Client: The target is an ABM domain-containing protein, or possibly one domain of it: MIIIHAHLQVKPDQEQAFLEATKVLIPATRNEEGNISYDLAKSTEREHHYTMIELWKDEAATASHNASAHFQAFVQQAAAFMAAPMNVEVFAGEAVKH

The starting binder is a nanobody: EVQLVESGGGLVQAGGSLRLSCAASGFTFSLSTFGWYRQAPGKQRVVVASILYWGVTDYPDSVKGRFTISRDNAKNTVYLQMNSLKPEDTAVYYCAKLNNWDHEPDHWGQGTQVTVSS

In silico complex, binder last:
């Protein structure tokens, strides 16, 4: 299982556009066969900071996502609404069972 | 073991083009971030291109529009296409694997010499 935390710093005046773009990205990503979960979280302490919290079956699923039309369309828009490049943490692991 | 092996360096005339390759092994290539760095004699090693694991690229102004980094996940290879080469581009060029969090280099190749003659 691949775990991804994508940290997103959004320009204050572009935050609404960013959130609208994620309304397209999130459902399309959740429809990908290898996606386990895909959730956007807002920081309570850092204004205009978000984290996309992602669980993927395997590396091949992440590669397919990165090549997808919906992700590439989001990336092309990102220059307009991002205050900084995405900062990404990537882990490999398993869920801890009971 | 992490291994990065550069190739494609050489002698080229000003205005010419050169393509560098970096063959990578010993880690999950498709989840890794890479950079190309160069070191001119007596100078510090400096970044000239970076590519995040999802394909986003960045360049300093000194090479923007002339250099293009790319990756081929099927071949575990990173490329640097260098166009409109200038004598000031003469350096040893290094491939680096970058930490995904802070984008700092954590592994280096051995380097390949690029010499641009006038």
């Amino acid at each position: 299982m691949i775990i991804i935390h994508a940290h997103l710093q959004v320009k204050p005046d572009q935050e609404q556009a960013f959130l609208e773009a994620t309304k397209v990205l999130i459902p399309a990503t959740r429809n990908e066969e290898g996606n386990i979960s895909y959730d956007l979280a807002k920081s309570t302490e850092r204004e205009h900071h978000y984290t996309m919290i992602e669980l993927w079956k395997d590396e091949a699923a992440t590669a397919s996502h990165n090549a997808s039309a919906h992700f590439q369309a989001f990336v092309q828009q990102a220059a307009a609404f991002m205050a900084a490049p995405m900062n990404v943490e990537v882990f490999a692991g398993e869920a801890v069972k009971h | 073991e992490v291994q990065l092996v550069e190739s494609g360096g050489g002698l080229v005339q000003a205005g010419g083009s050169l393509r560098l390759s970096c063959a990578a092994s010993g880690f999950t290539f498709s989840l890794s971030t890479f950079g190309w760095y160069r070191q001119a004699p007596g100078k510090q090693r400096v970044v000239v291109a970076s590519i995040l694991y999802w394909g986003v690229t960045d360049y300093p102004d000194s090479v923007k529009g002339r250099f293009t980094i790319s990756r081929d996940n099927a071949k575990n290879t990173v490329y640097l296409q260098m166009n409109s080469l200038k004598p000031e581009d003469t350096a040893v060029y290094y491939c680096a694997k970058l930490n995904n969090w802070d984008h700092e280099p954590d592994h280096w190749g051995q380097g390949t010499q690029v010499t641009v003659s006038s």

Where is the site?

Consultant: It spans the target's strands (I2, I4, H7, N87 through V90), helices (E59, T62, N66, F71, Q72, V75) and loop residues P85 and M86. Every structure and binding effect here is computed, not measured. Numbering runs sequentially along each chain, with no antibody scheme. Each design builds on the best so far, the incumbent.

Client: What does S to Q at position 30, in CDR1, do?

Consultant: The starting nanobody has no reliable placement on the target, so S30's contacts are unknown. The design ranks worse. Its placement is also uncertain, leaving no structural explanation.

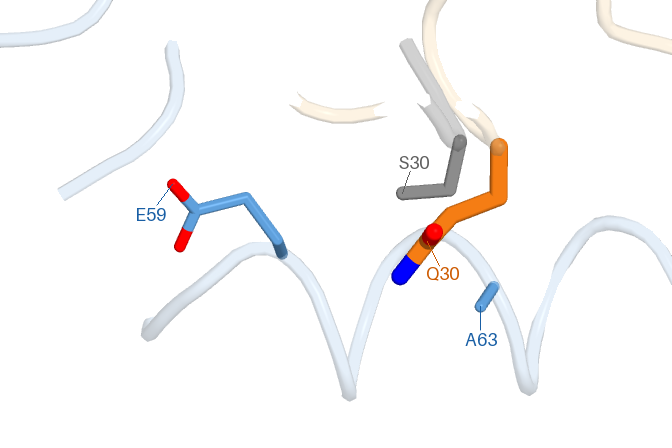
S to Q at position 30 near target E59 and A63, with the old side chain gray, the new one orange and target residues blue. In every panel, a dashed line is a polar contact in that particular model; the discussion ignores those that don't recur across predictions.

Client: And Y to I at position 53, in CDR2?

Consultant: Y53's partners are likewise unknown. The calculation disfavors the replacement, and the pose stays unresolved.

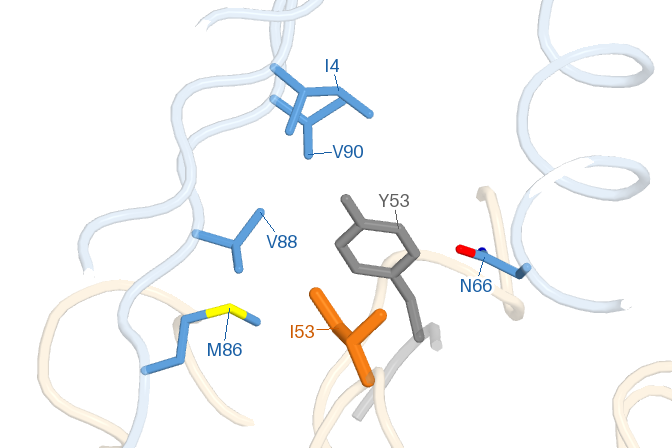
Y to I at position 53, with target N66, V88 and V90.

Client: What about W to L at position 54, N to Y at position 100 and H to V at position 103 together?

Consultant: These CDR2 and CDR3 residues have no dependable contacts to start from. The predicted effect is negative. No clear pose emerges, and no single replacement can be blamed.

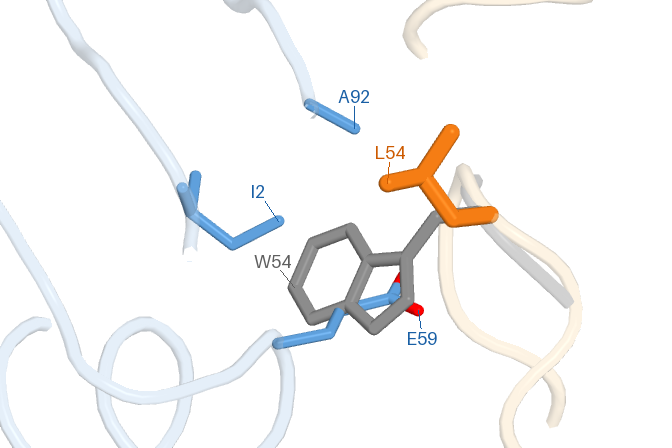
W to L at position 54, with the old binder laid onto the new pose near target I2, E59 and A92.

Client: W to Y at position 101?

Consultant: W101 sits in CDR3, its contacts undetermined. The design ranks better and becomes the incumbent. A credible pose appears, in which Y101 lies against target N87 and E89 and hydrogen-bonds to N87 through its own backbone. The smaller, more polar ring may suit this polar stretch of strand.

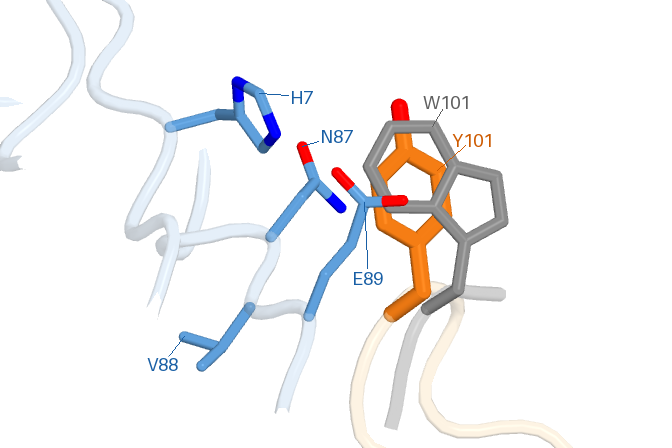
W to Y at position 101, with target H7, N87, V88 and E89.

Client: How about L to H at position 31, Y to Q at position 53 and W to Y at position 54?

Consultant: L31 touches target I2, E59, T62 and V90, and Y53 meets target N66, V88 and V90. W54 rests on target N66, F71, M86 and V88, its backbone bonding to Q72. The design ranks far worse. The pose becomes unreliable, perhaps because more polar side chains cover this largely hydrophobic patch poorly, though their effects cannot be separated.

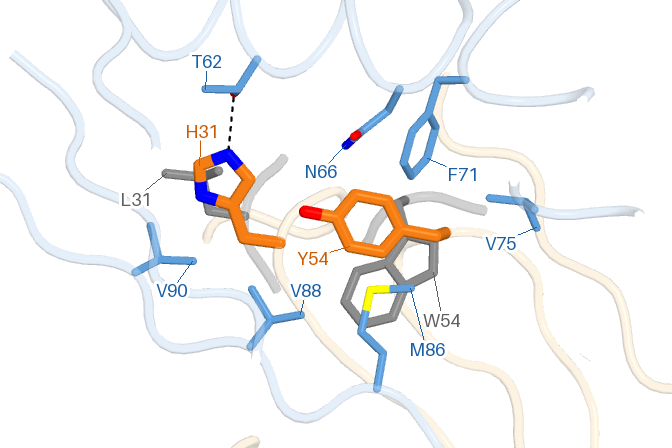
W to Y at position 54 and L to H at position 31, with target T62, F71, M86 and V90.

Client: And Y to F at position 53 alone?

Consultant: That removes the hydroxyl from the ring lying against target N66, V88 and V90. The calculation disfavors it. The resulting placement is too uncertain to show why.

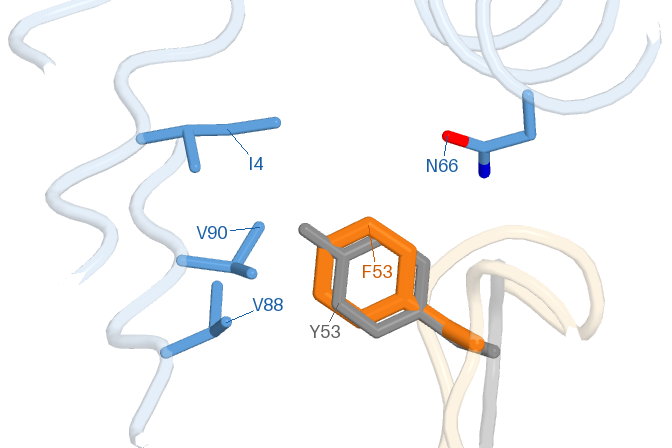
Y to F at position 53, with target I4, N66, V88 and V90.

Client: T to I at position 57?

Consultant: T57, in CDR2, makes no lasting contact with the target. The predicted effect is positive, and I57 joins Y101 in the incumbent. It has no consistent partner either, so any benefit is presumably indirect, perhaps through the loop's shape.

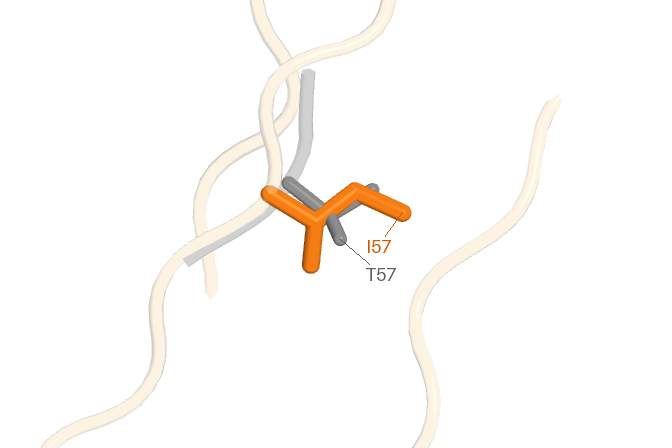
T to I at position 57, with no target residue close enough to draw.

Client: What does Y to F at position 53 do with I57 present?

Consultant: Y53 still touches target N66, V88 and V90. The design ranks about the same, so tyrosine stays. F53 contacts target I4, V88 and V90, and its backbone hydrogen-bonds to N66. The hydroxyl seems dispensable in this background.

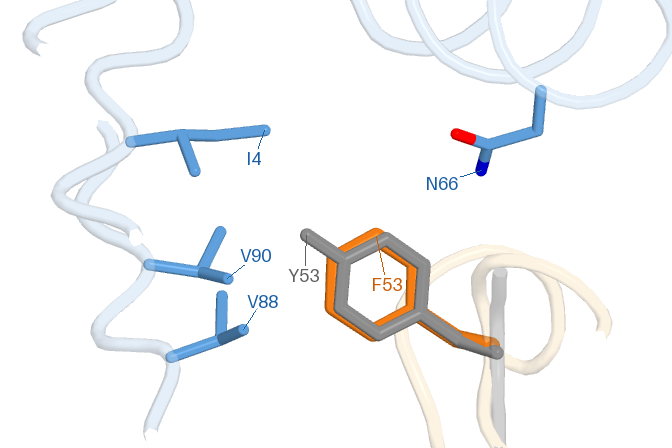
Y to F at position 53, beside target I4, N66, V88 and V90.

Client: F to M at position 34?

Consultant: F34, in CDR1, has no regular target partner. The design ranks worse. M34 has none either, although binder V56 now reaches target V75. The ring may support the nanobody's own packing, but the contacts do not explain the loss.

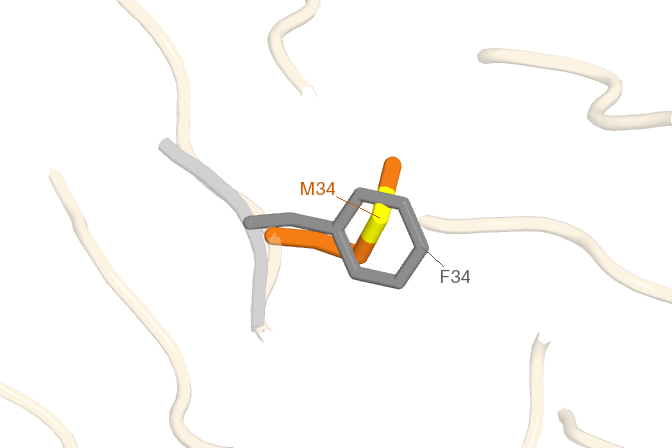
F to M at position 34, with no target residue near enough to show.

Client: H to L at position 103?

Consultant: H103 leans on target P85 and hydrogen-bonds to the backbone of target M86. The predicted effect is negative. Leucine keeps neither contact, and its side chain cannot form hydrogen bonds, which probably matters here.

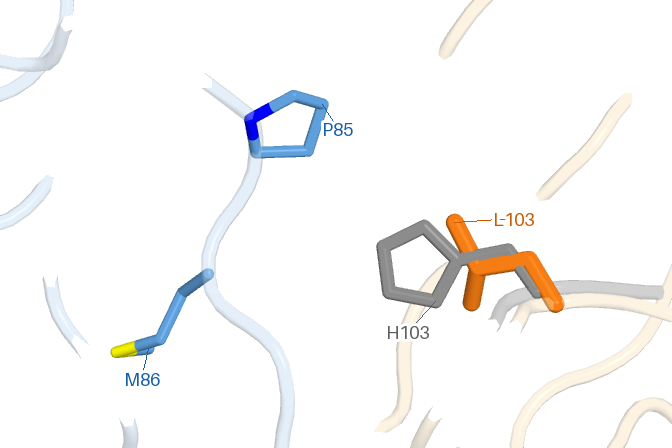
H to L at position 103, with target P85 and M86.

Client: L to V at position 31?

Consultant: In this incumbent L31 sits against target I2, E59 and V90. The calculation strongly disfavors the replacement. The binder loses its dependable placement, suggesting that hydrophobicity is not enough and that shorter, beta-branched valine lacks the necessary reach or shape.

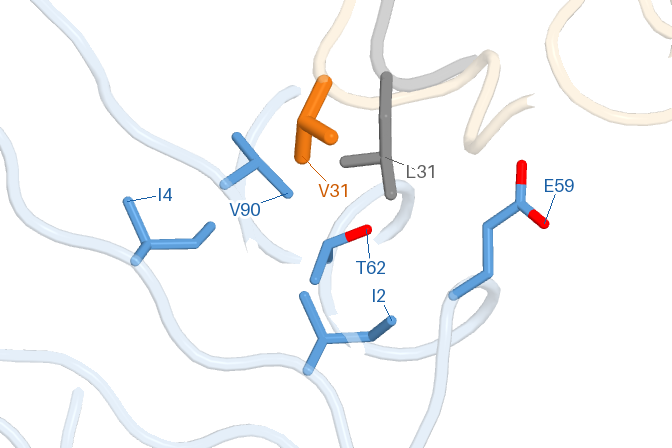
L to V at position 31, with target I2, E59, T62 and V90.

Client: Y to I at position 101?

Consultant: Y101 covers target H7, N87 and E89, while its backbone bonds to N87 and to the backbone of target V88. The design ranks worse. I101 keeps the N87 bond and E89 contact but loses the rest, and binder H103 loses its bond to target M86. The flat ring probably helps hold CDR3 along the strand.

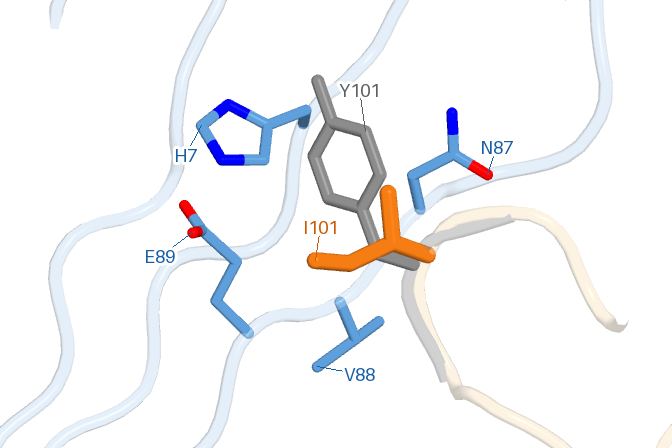
Y to I at position 101, with target H7, N87, V88 and E89.

Client: L to M at position 52?

Consultant: L52, in CDR2, does not consistently touch the target. The calculation favors this design, making it the incumbent. M52 gains no partner, but binder Y101 now also presses on target V88, so a subtle repositioning may be responsible.

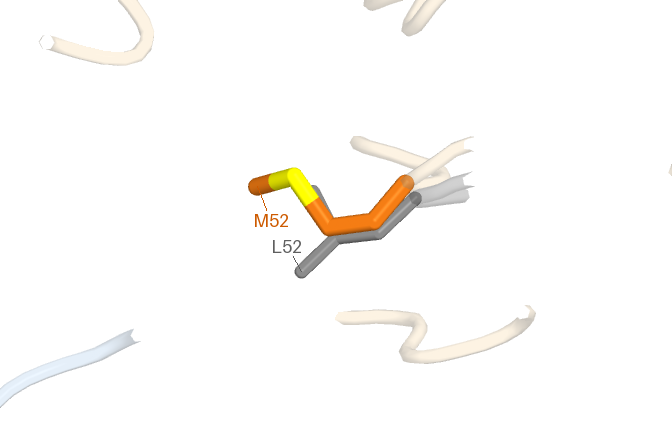
L to M at position 52, with no target residue within drawing range.

Client: L to T at position 31?

Consultant: L31 here contacts target I2 and V90. The predicted effect is negative. T31 touches target T62 and V90 but misses I2, while binder S30 picks up target A63. As with valine, a short branched side chain seems a poor substitute for leucine.

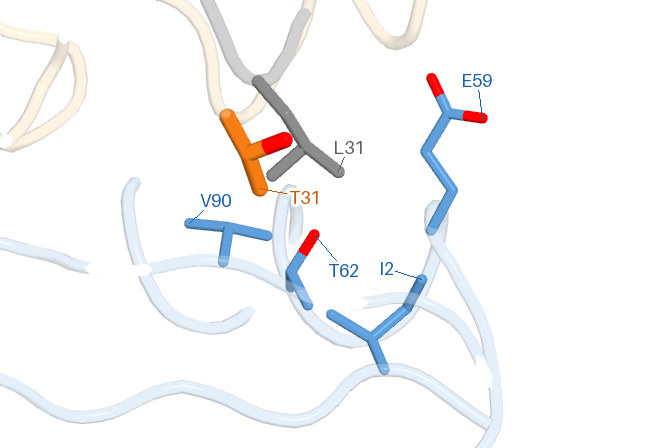
L to T at position 31, with target I2, E59, T62 and V90.

Client: What about S to I at position 30, Y to L at position 53 and W to L at position 54?

Consultant: S30 only grazes target E59, Y53 lies on target V88 and V90, and W54 on target F71, M86 and V88. The design ranks far worse. No trustworthy pose remains. Losing both broad rings is a plausible cause, but I30 could contribute.

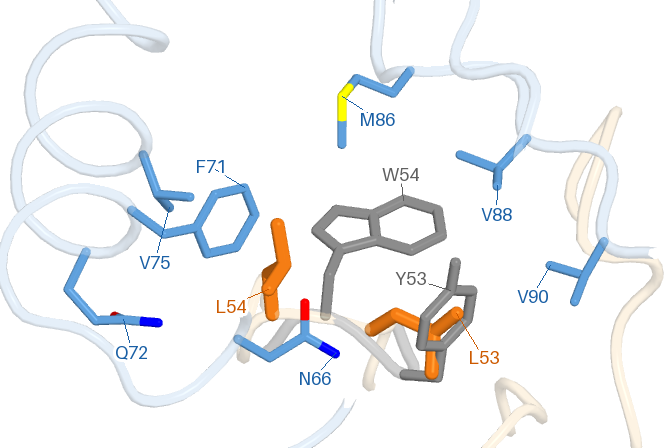
W to L at position 54 and Y to L at position 53, laid onto the earlier design's pose near target F71, M86, V88 and V90.

Client: And Y to F at position 53 with both M52 and I57 present?

Consultant: Y53's partners are target V88 and V90. The design ranks better, and F53 enters the incumbent. It keeps both valines and adds a hydrogen bond from its backbone to target N66, while binder S30 bonds to target E59. The N66 bond also appears when this replacement is neutral, so the gain probably depends on the surroundings, including neighboring M52.

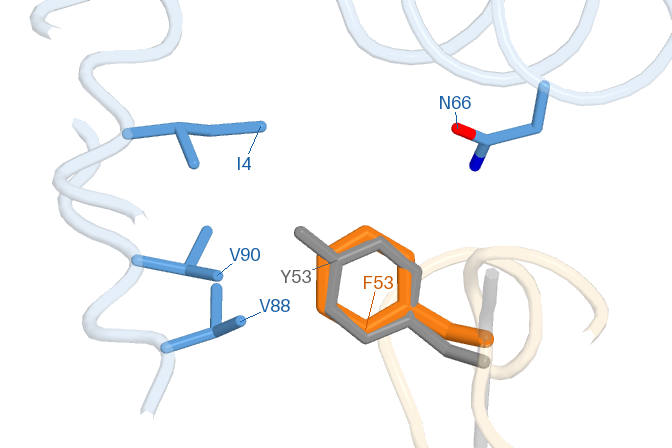
Y to F at position 53, shown with target I4, N66, V88 and V90.

Client: How about T to S at position 33, D to E at position 58 and E to K at position 104?

Consultant: There is one in each CDR, and none of the old residues stays in touch with the target. The predicted effect is positive, and all are kept. The new residues also lack stable partners, and binder H103 loses its contact with target P85. The contacts do not explain the gain, and no replacement can be credited alone.

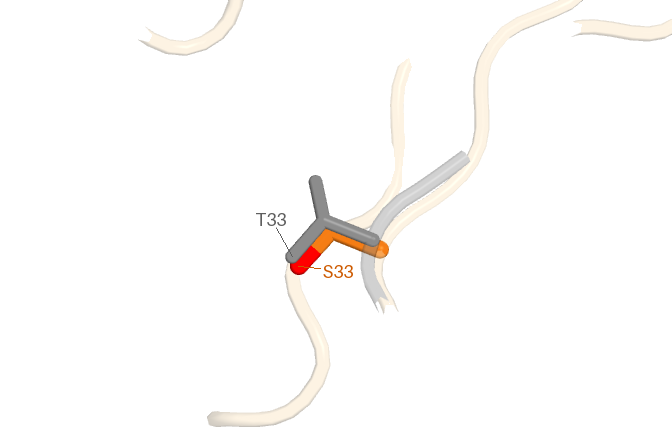
T to S at position 33, with no target residue close enough to appear.

Client: Which design is best overall?

Consultant: That one, which ranks far better than the start and has a confidently predicted interface. It carries the replacements that give S33, M52, F53, I57, E58, Y101 and K104: EVQLVESGGGLVQAGGSLRLSCAASGFTFSLSSFGWYRQAPGKQRVVVASIMFWGVIEYPDSVKGRFTISRDNAKNTVYLQMNSLKPEDTAVYYCAKLNNYDHKPDHWGQGTQVTVSS

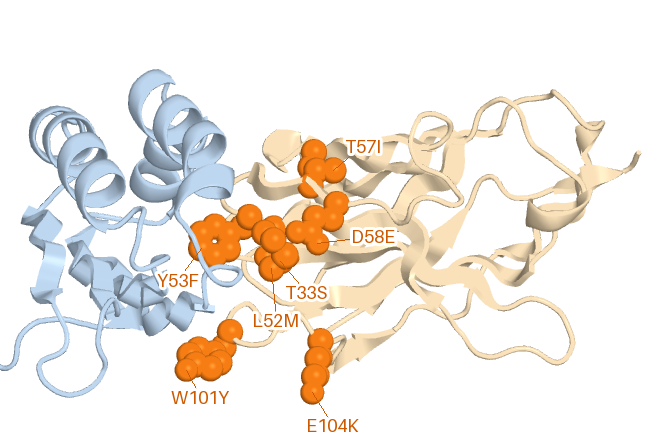
The final complex, with the target pale blue, the binder pale orange and side chains that differ from the start as orange spheres.

Client: So what does this target want from a binder?

Consultant: The predictions favor hydrophobic cover beside a hydrogen-bonded strand. The cover comes from leucine at binder position 31 against target I2, E59, T62 and V90, an aromatic ring at 53 over target N66, V88 and V90, and tryptophan at 54 on target F71, M86 and V88. Binder T28 adds a contact with target E59.

Along the strand, binder N100 and Y101 pair backbone to backbone with target V88. Tyrosine is preferred at 101 over tryptophan or isoleucine, and histidine at 103 supplies a hydrogen bond to the backbone of target M86. The side-chain case for W54 and N100 is weaker, since neither is replaced alone.

The predictions argue against shortening L31, putting leucine at 103 or methionine at 34, and combinations that strip rings from 53 and 54. They also reward some replacements outside direct contact, such as M52 and I57, and favor phenylalanine at 53 only once both are in place.